Q: The target is replication protein P from Gammaproteobacteria, possibly a single domain of it: MQNRDGEALSRMSGYEHQYTNNDNVVNMSAERLVDALFKQLKQLFPAAVVTNLKTPEQEVAAKQQWIAAFAEGGIRTREQVSAGMRHARASDSPFWPSPGQFIKWCKD

The starting minibinder is: SEEENLMAIAFELFGVEEAFKIFAEELGYKSAQEFAMDAEAYRKFREQVKKVLTPDELRRLDEFVREQIEEAEAQ

A model of the two together, with the target as the first chain:
């Protein structure tokens, strides 16, 4: 019986397990998606650039928190993100939303 | 699927043209033109994204890819 936890698709044992042949399968990292989201949100809440997102270090830290918040809040689908952006565009607040506020918008 | 959801979110946030450029980069191409010119790779990609794009988005994708090929051939 072959051990399937090692690599069920490989007939050749050895140190060089080739990648699964999924070179037409595109994977988009959470970091890249949150980068795009922040770019759009800065257009809607530009004061963030001179306040809570003033330095690169602040922005990197904020993006990490937003990635974690999306995972914990269960944001998974295009429809959720689209709803979040629609509410952000409709907001009459000039302030950058918290991740919890944006997640509420995604789920409304 | 999770992968399909991530692709769909990318099209939502970037739009069709910019998402195509990013996916070309993720697949290791030097440019959207290079990816568009690899007809077999594009065909496989198109089968994947067809599942998550609206008909209008798919038409725009095909149009953008044709434009990339035409620009490459004019050089």
């Amino acid at each position: 019986m072959q051990n399937r936890d090692g690599e069920a698709l490989s007939r050749m044992s050895g140190y060089e397990h080739q990648y699964t042949n999924n070179d037409n399968v595109v994977n988009m990292s959470a970091e890249r998606l949150v980068d795009a989201l922040f770019k759009q949100l800065k257009q809607l809440f530009p004061a963030a650039v001179v306040t809570n997102l003033k330095t690169p270090e602040q922005e990197v830290a904020a993006k990490q928190q937003w990635i974690a918040a999306f995972a914990e809040g269960g944001i998974r689908t295009r429809e959720q993100v689209s709803a979040g952006m629609r509410h952000a565009r409709a907001s009459d607040s000039p302030f950058w939303p918290s991740p919890g506020q944006f997640i509420k918008w995604c789920k409304d | 699927s999770e992968e399909e959801n991530l692709m769909a979110i990318a099209f939502e946030l970037f739009g069709v043209e910019e998402a195509f450029k990013i996916f070309a980069e993720e697949l290791g191409y030097k440019s959207a033109q290079e990816f568009a010119m690899d007809a077999e790779a594009y065909r496989k990609f198109r089968e994947q994204v067809k599942k998550v794009l609206t008909p209008d988005e798919l038409r725009r994708l095909d149009e953008f890819v044709r434009e990339q090929i035409e620009e490459a051939e004019a050089q």

Where do they meet?

A: The binder's first helix lies against target L33, A36, L37 and V81, near R78 and S82. Its second helix meets target V26, M28 and R32. All structures and outcomes here are computed, not measured. Replacements are in the binder, and the residues they touch belong to the target.

Q: E12 packs against R78 and S82, with a salt bridge to the first and a hydrogen bond to the second. Does E12D impair predicted binding?

A: Yes, severely, so the starting design remains the baseline. The variant cannot be placed with confidence. Aspartate keeps the charge but is probably too short to reach both partners.

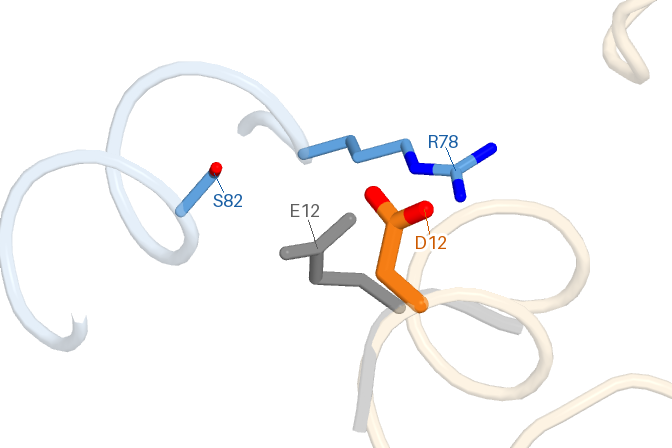
E12D near target R78 and S82, overlaid on the earlier pose, with the old side chain gray, the new one orange and target residues blue. The close-ups each come from a single predicted structure, whose polar contacts are dashed; the text counts only contacts that most of the models share.

Q: A8 rests against R78. Assume A8G were introduced. Is binding predicted to drop?

A: No, it's predicted to rise, and A8G joins the baseline. Glycine only grazes R78, while binder F14 gains contact with target M28. Removing the methyl group may let the helix settle better.

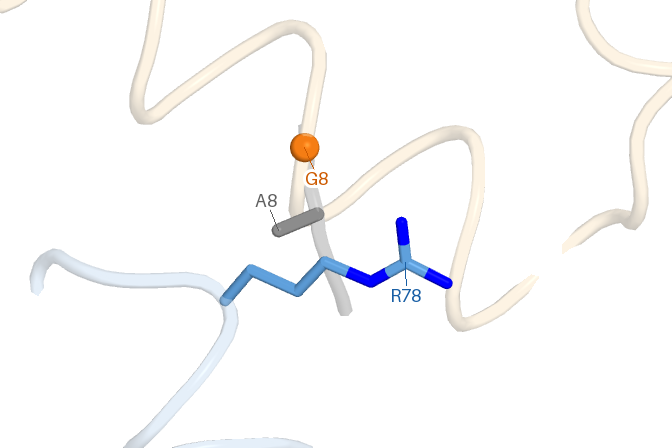
A8G beside target R78.

Q: F11 only brushes R78. If I introduce F11L, does predicted binding go down?

A: Yes, it drops, so F11 stays. Leucine brushes R78 too, but the binder shifts: its I9 gains target R76 and its F14 loses target M28. The ring may help position the helix.

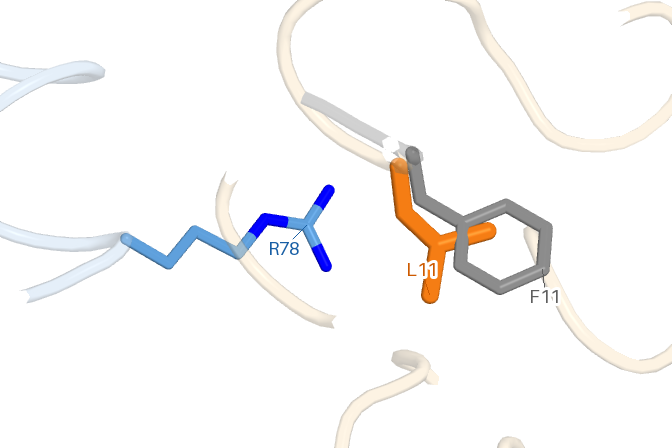
F11L near target R78, with the old binder overlaid on the new pose.

Q: I22 packs against M28 and R32. Is the I22V variant predicted to bind more tightly than the baseline?

A: Yes, more tightly, and I22V is carried forward. Valine keeps the same partners, so the contacts don't explain the gain.

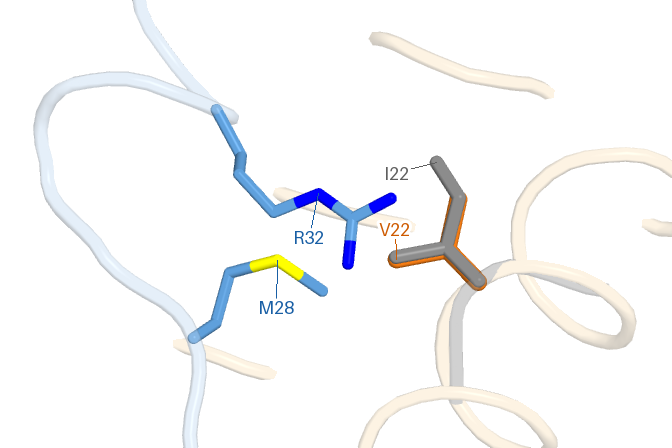
I22V beside target M28 and R32, with the old binder overlaid on the new pose.

Q: L6 grazes L33, and F14 now lies against M28, R32 and A36. Does L6V+F14M impair predicted binding?

A: No, it improves it, and both enter the baseline. In a shifted pose, V6 meets M28, and M14 covers M28 and A36. Binder M7, A10 and L13 gain target V26, M28 and A36 respectively, though L13 leaves L33. The slimmer side chains may fit this nonpolar patch better, but neither can be credited alone.

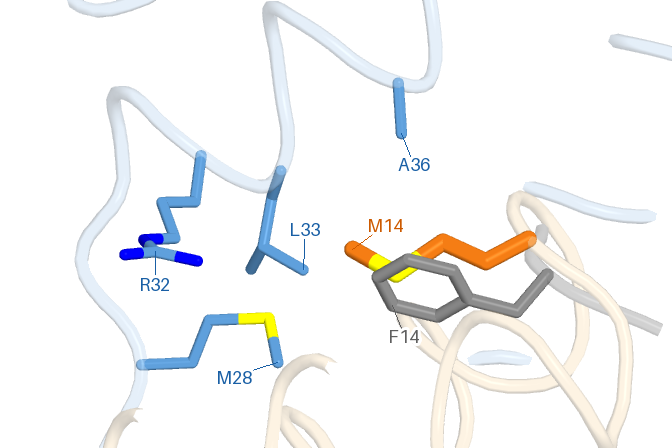
F14M among target M28, R32, L33 and A36.

Q: V52 hydrogen-bonds to R78 through its backbone. With V52W, is binding predicted to drop?

A: Yes, steeply, so V52 stays. The hydrogen bond survives, but the pose moves, and binder I9 takes over from binder N5 against target R76. Tryptophan's bulk may disturb the binder's own packing.

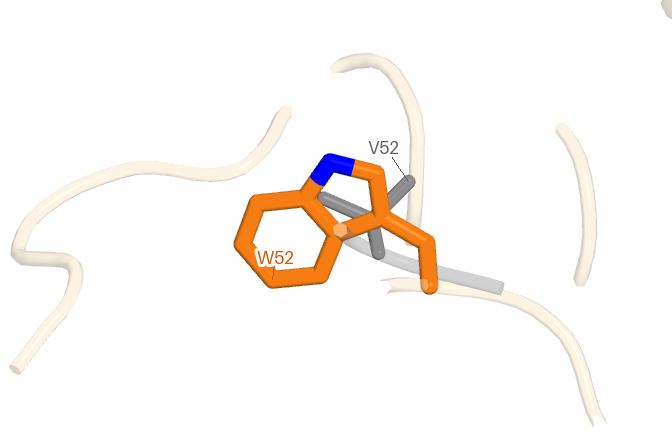
V52W, with no target residue close enough to show.

Q: M14 covers M28 and A36. So if I introduce M14A, does predicted binding go down?

A: Yes, it drops, and methionine is kept. The pose shifts, and alanine merely grazes A36. It seems too small to cover the patch.

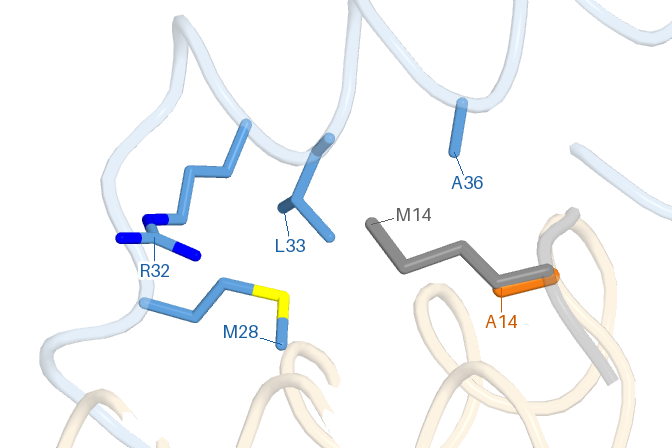
M14A among target M28, R32, L33 and A36.

Q: E25 forms a salt bridge with R32. Is the E25Q variant expected to bind more tightly than the baseline?

A: No, about as tightly, so E25 stays. The pose shifts and glutamine hydrogen-bonds to R32. That may suffice because binder E26 still offers a negative charge.

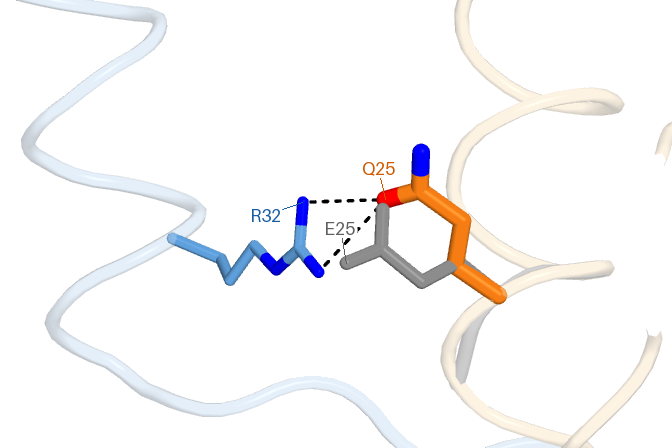
E25Q beside target R32, with the old binder overlaid on the new pose.

Q: E12 holds R78 and S82, while L27 has no stable partner in the baseline. Does E12S+L27E impair predicted binding?

A: Yes, and neither is kept. Serine still touches R78 and hydrogen-bonds to S82, but the salt bridge is gone. In the shifted pose, E27 hydrogen-bonds to the backbone of target N27, which binder F23 also meets. The lost bridge is a plausible cause, though this round cannot separate the replacements.

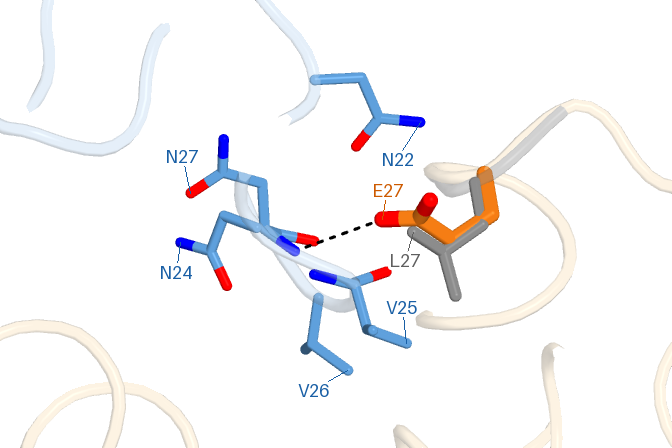
L27E near target N22 and N24 through N27, with the old binder overlaid on the new pose.

Q: K44 brushes N24, and E57 forms a salt bridge with R78. Assume K44L+E57Y were introduced. Is binding predicted to drop?

A: Yes, sharply, so the baseline stands. Neither new residue keeps a stable target contact, the pose moves, and binder M7 loses target V26. Losing the charge pair may be responsible, but the pairing leaves that uncertain.

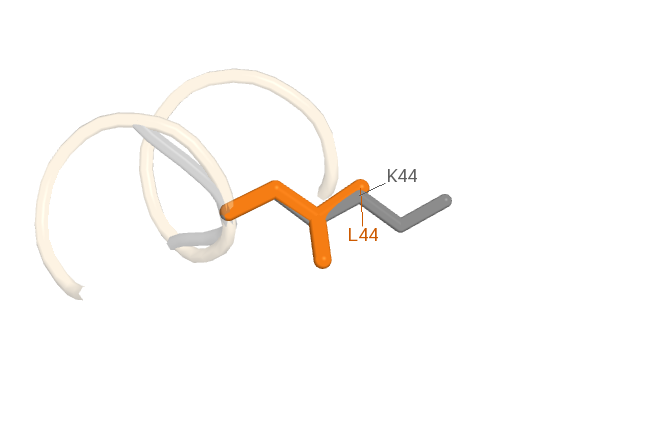
K44L, with the old binder overlaid on the new pose and no target residue close enough to show.

Q: G8 only grazes R78. If I introduce G8Q, does predicted binding go down?

A: Yes, a long way, and glycine stays. Glutamine packs against R78, and binder Q48 hydrogen-bonds to the backbone of target N24. However, binder V52 loses its bond to R78, and binder L13 leaves target A36. Since glycine also outdoes alanine, a side chain here probably crowds R78.

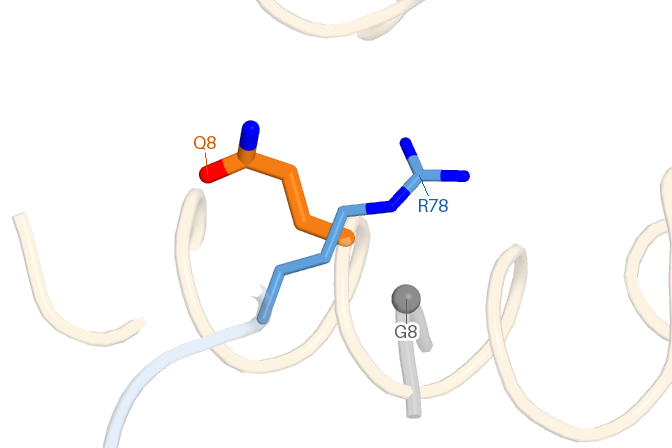
G8Q beside target R78.

Q: Back to K44 and its light contact with N24. Is the K44E variant predicted to bind more tightly than the baseline?

A: No, about as tightly, so K44 stays. Glutamate brushes N24 too. Tolerance of a charge reversal suggests this position matters little.

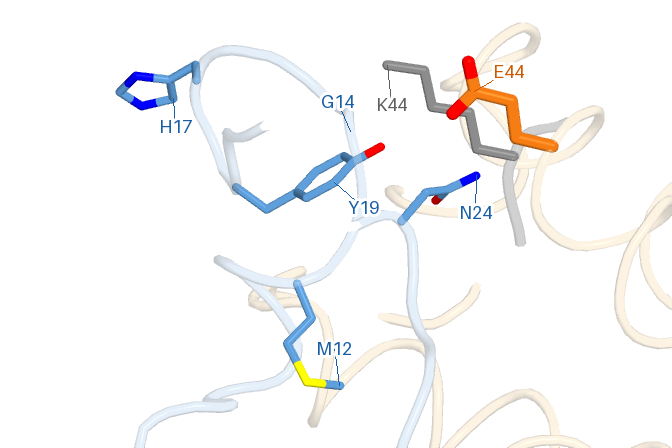
K44E near target M12, G14, H17, Y19 and N24.

Q: L27 has no lasting target contact. Does L27I impair predicted binding?

A: No, it is left essentially intact, and the baseline is unchanged. Isoleucine just grazes Y19, probably too lightly to matter.

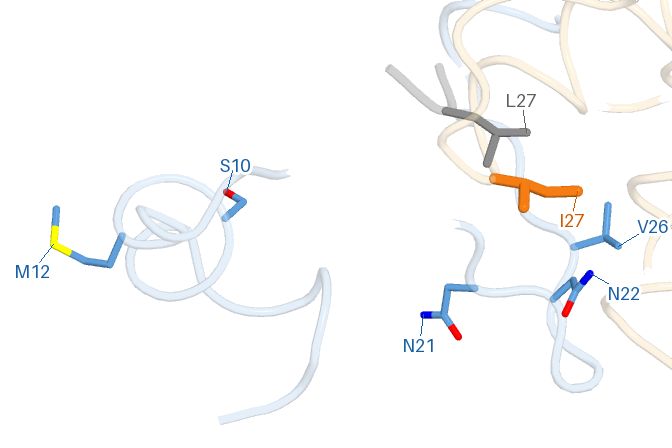
L27I near target S10, M12, N21, N22 and V26.

Q: M14 sits on M28 and A36, while F35 has no stable partner. With M14Y+F35L, is binding predicted to drop?

A: No, it's predicted to stay about level, and neither is adopted. Tyrosine covers M28, R32 and A36 and hydrogen-bonds to the R32 backbone, while L35 finds no partner. As the pose shifts, binder F23 meets target N27, and binder Q48 bonds to the backbones of target N24 and V26. Position 14 appears to accept a ring, at least alongside F35L, but extra contacts need not bring a gain.

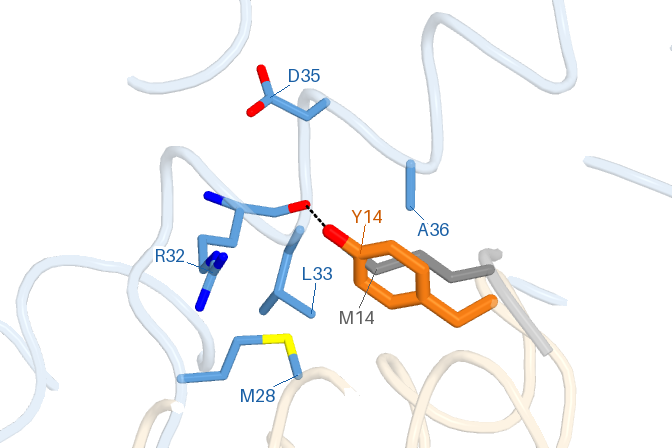
M14Y among target M28, R32, L33, D35 and A36.

Q: E57 pairs with R78. So if I introduce E57N alone, does predicted binding go down?

A: Yes, heavily, so E57 stays. The shorter, neutral asparagine makes no stable target contact. This suggests the salt bridge matters, and its loss could also explain the K44L+E57Y round.

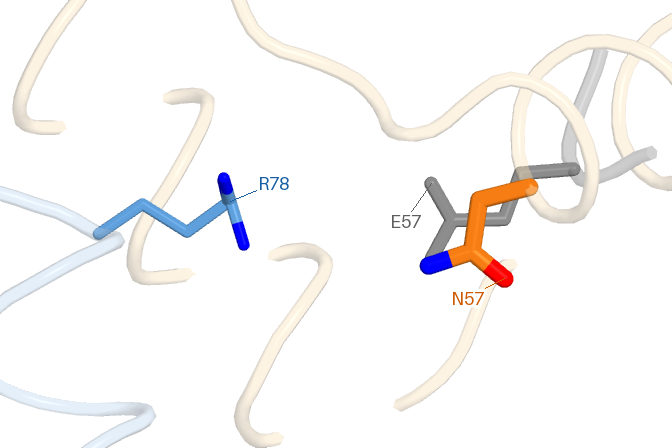
E57N near target R78.

Q: M37 makes no stable target contact. Is the M37R variant predicted to bind more tightly than the baseline?

A: No, about as tightly, so M37 stays. Arginine finds no partner either, and binder M7 loses target V26 without evident cost.

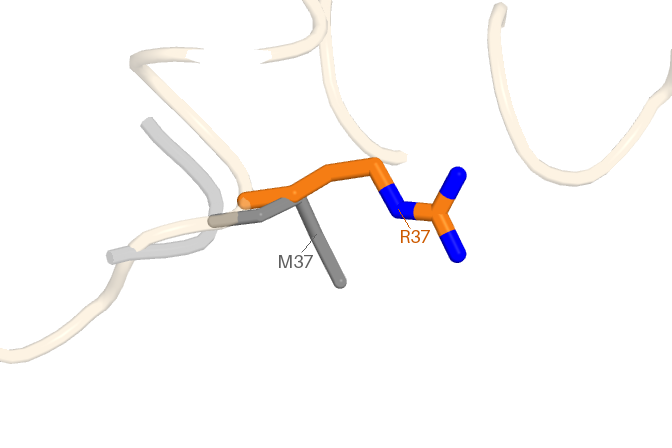
M37R, with no target residue close enough to show.

Q: Which design comes out best?

A: The one carrying L6V+A8G+F14M+I22V, which has a confidently modelled interface and is predicted to bind far better than the start: SEEENVMGIAFELMGVEEAFKVFAEELGYKSAQEFAMDAEAYRKFREQVKKVLTPDELRRLDEFVREQIEEAEAQ

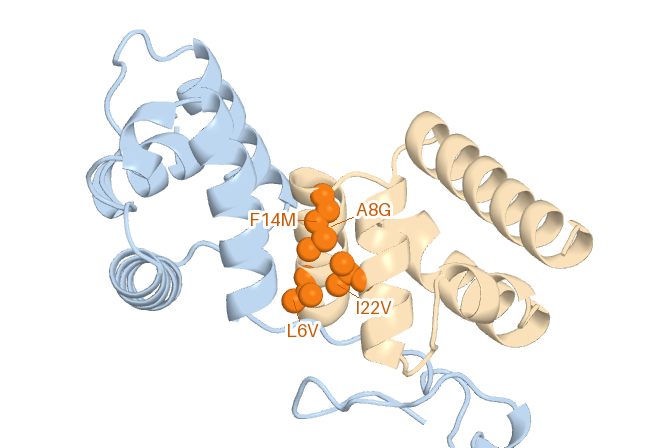
The final complex, with the target pale blue, the binder pale orange and side chains that differ from the start as orange spheres.

Q: What does this target want from a binder?

A: The predictions favor glutamates at binder positions 12 and 57 to pair with target R78, and glycine at 8 to leave it room. Binder I9 and L13 supply nonpolar packing around target V81, while V6, A10, M14, V22 and F23 gather around target M28. Position 14 does well with a sizeable side chain such as methionine, and 22 prefers valine to isoleucine. Binder E25 and E26 pair with target R32, though glutamine also serves at 25.

The predictions argue against shortening or neutralizing the glutamates facing R78, adding a side chain at binder position 8, or placing leucine at 11, alanine at 14 or tryptophan at 52.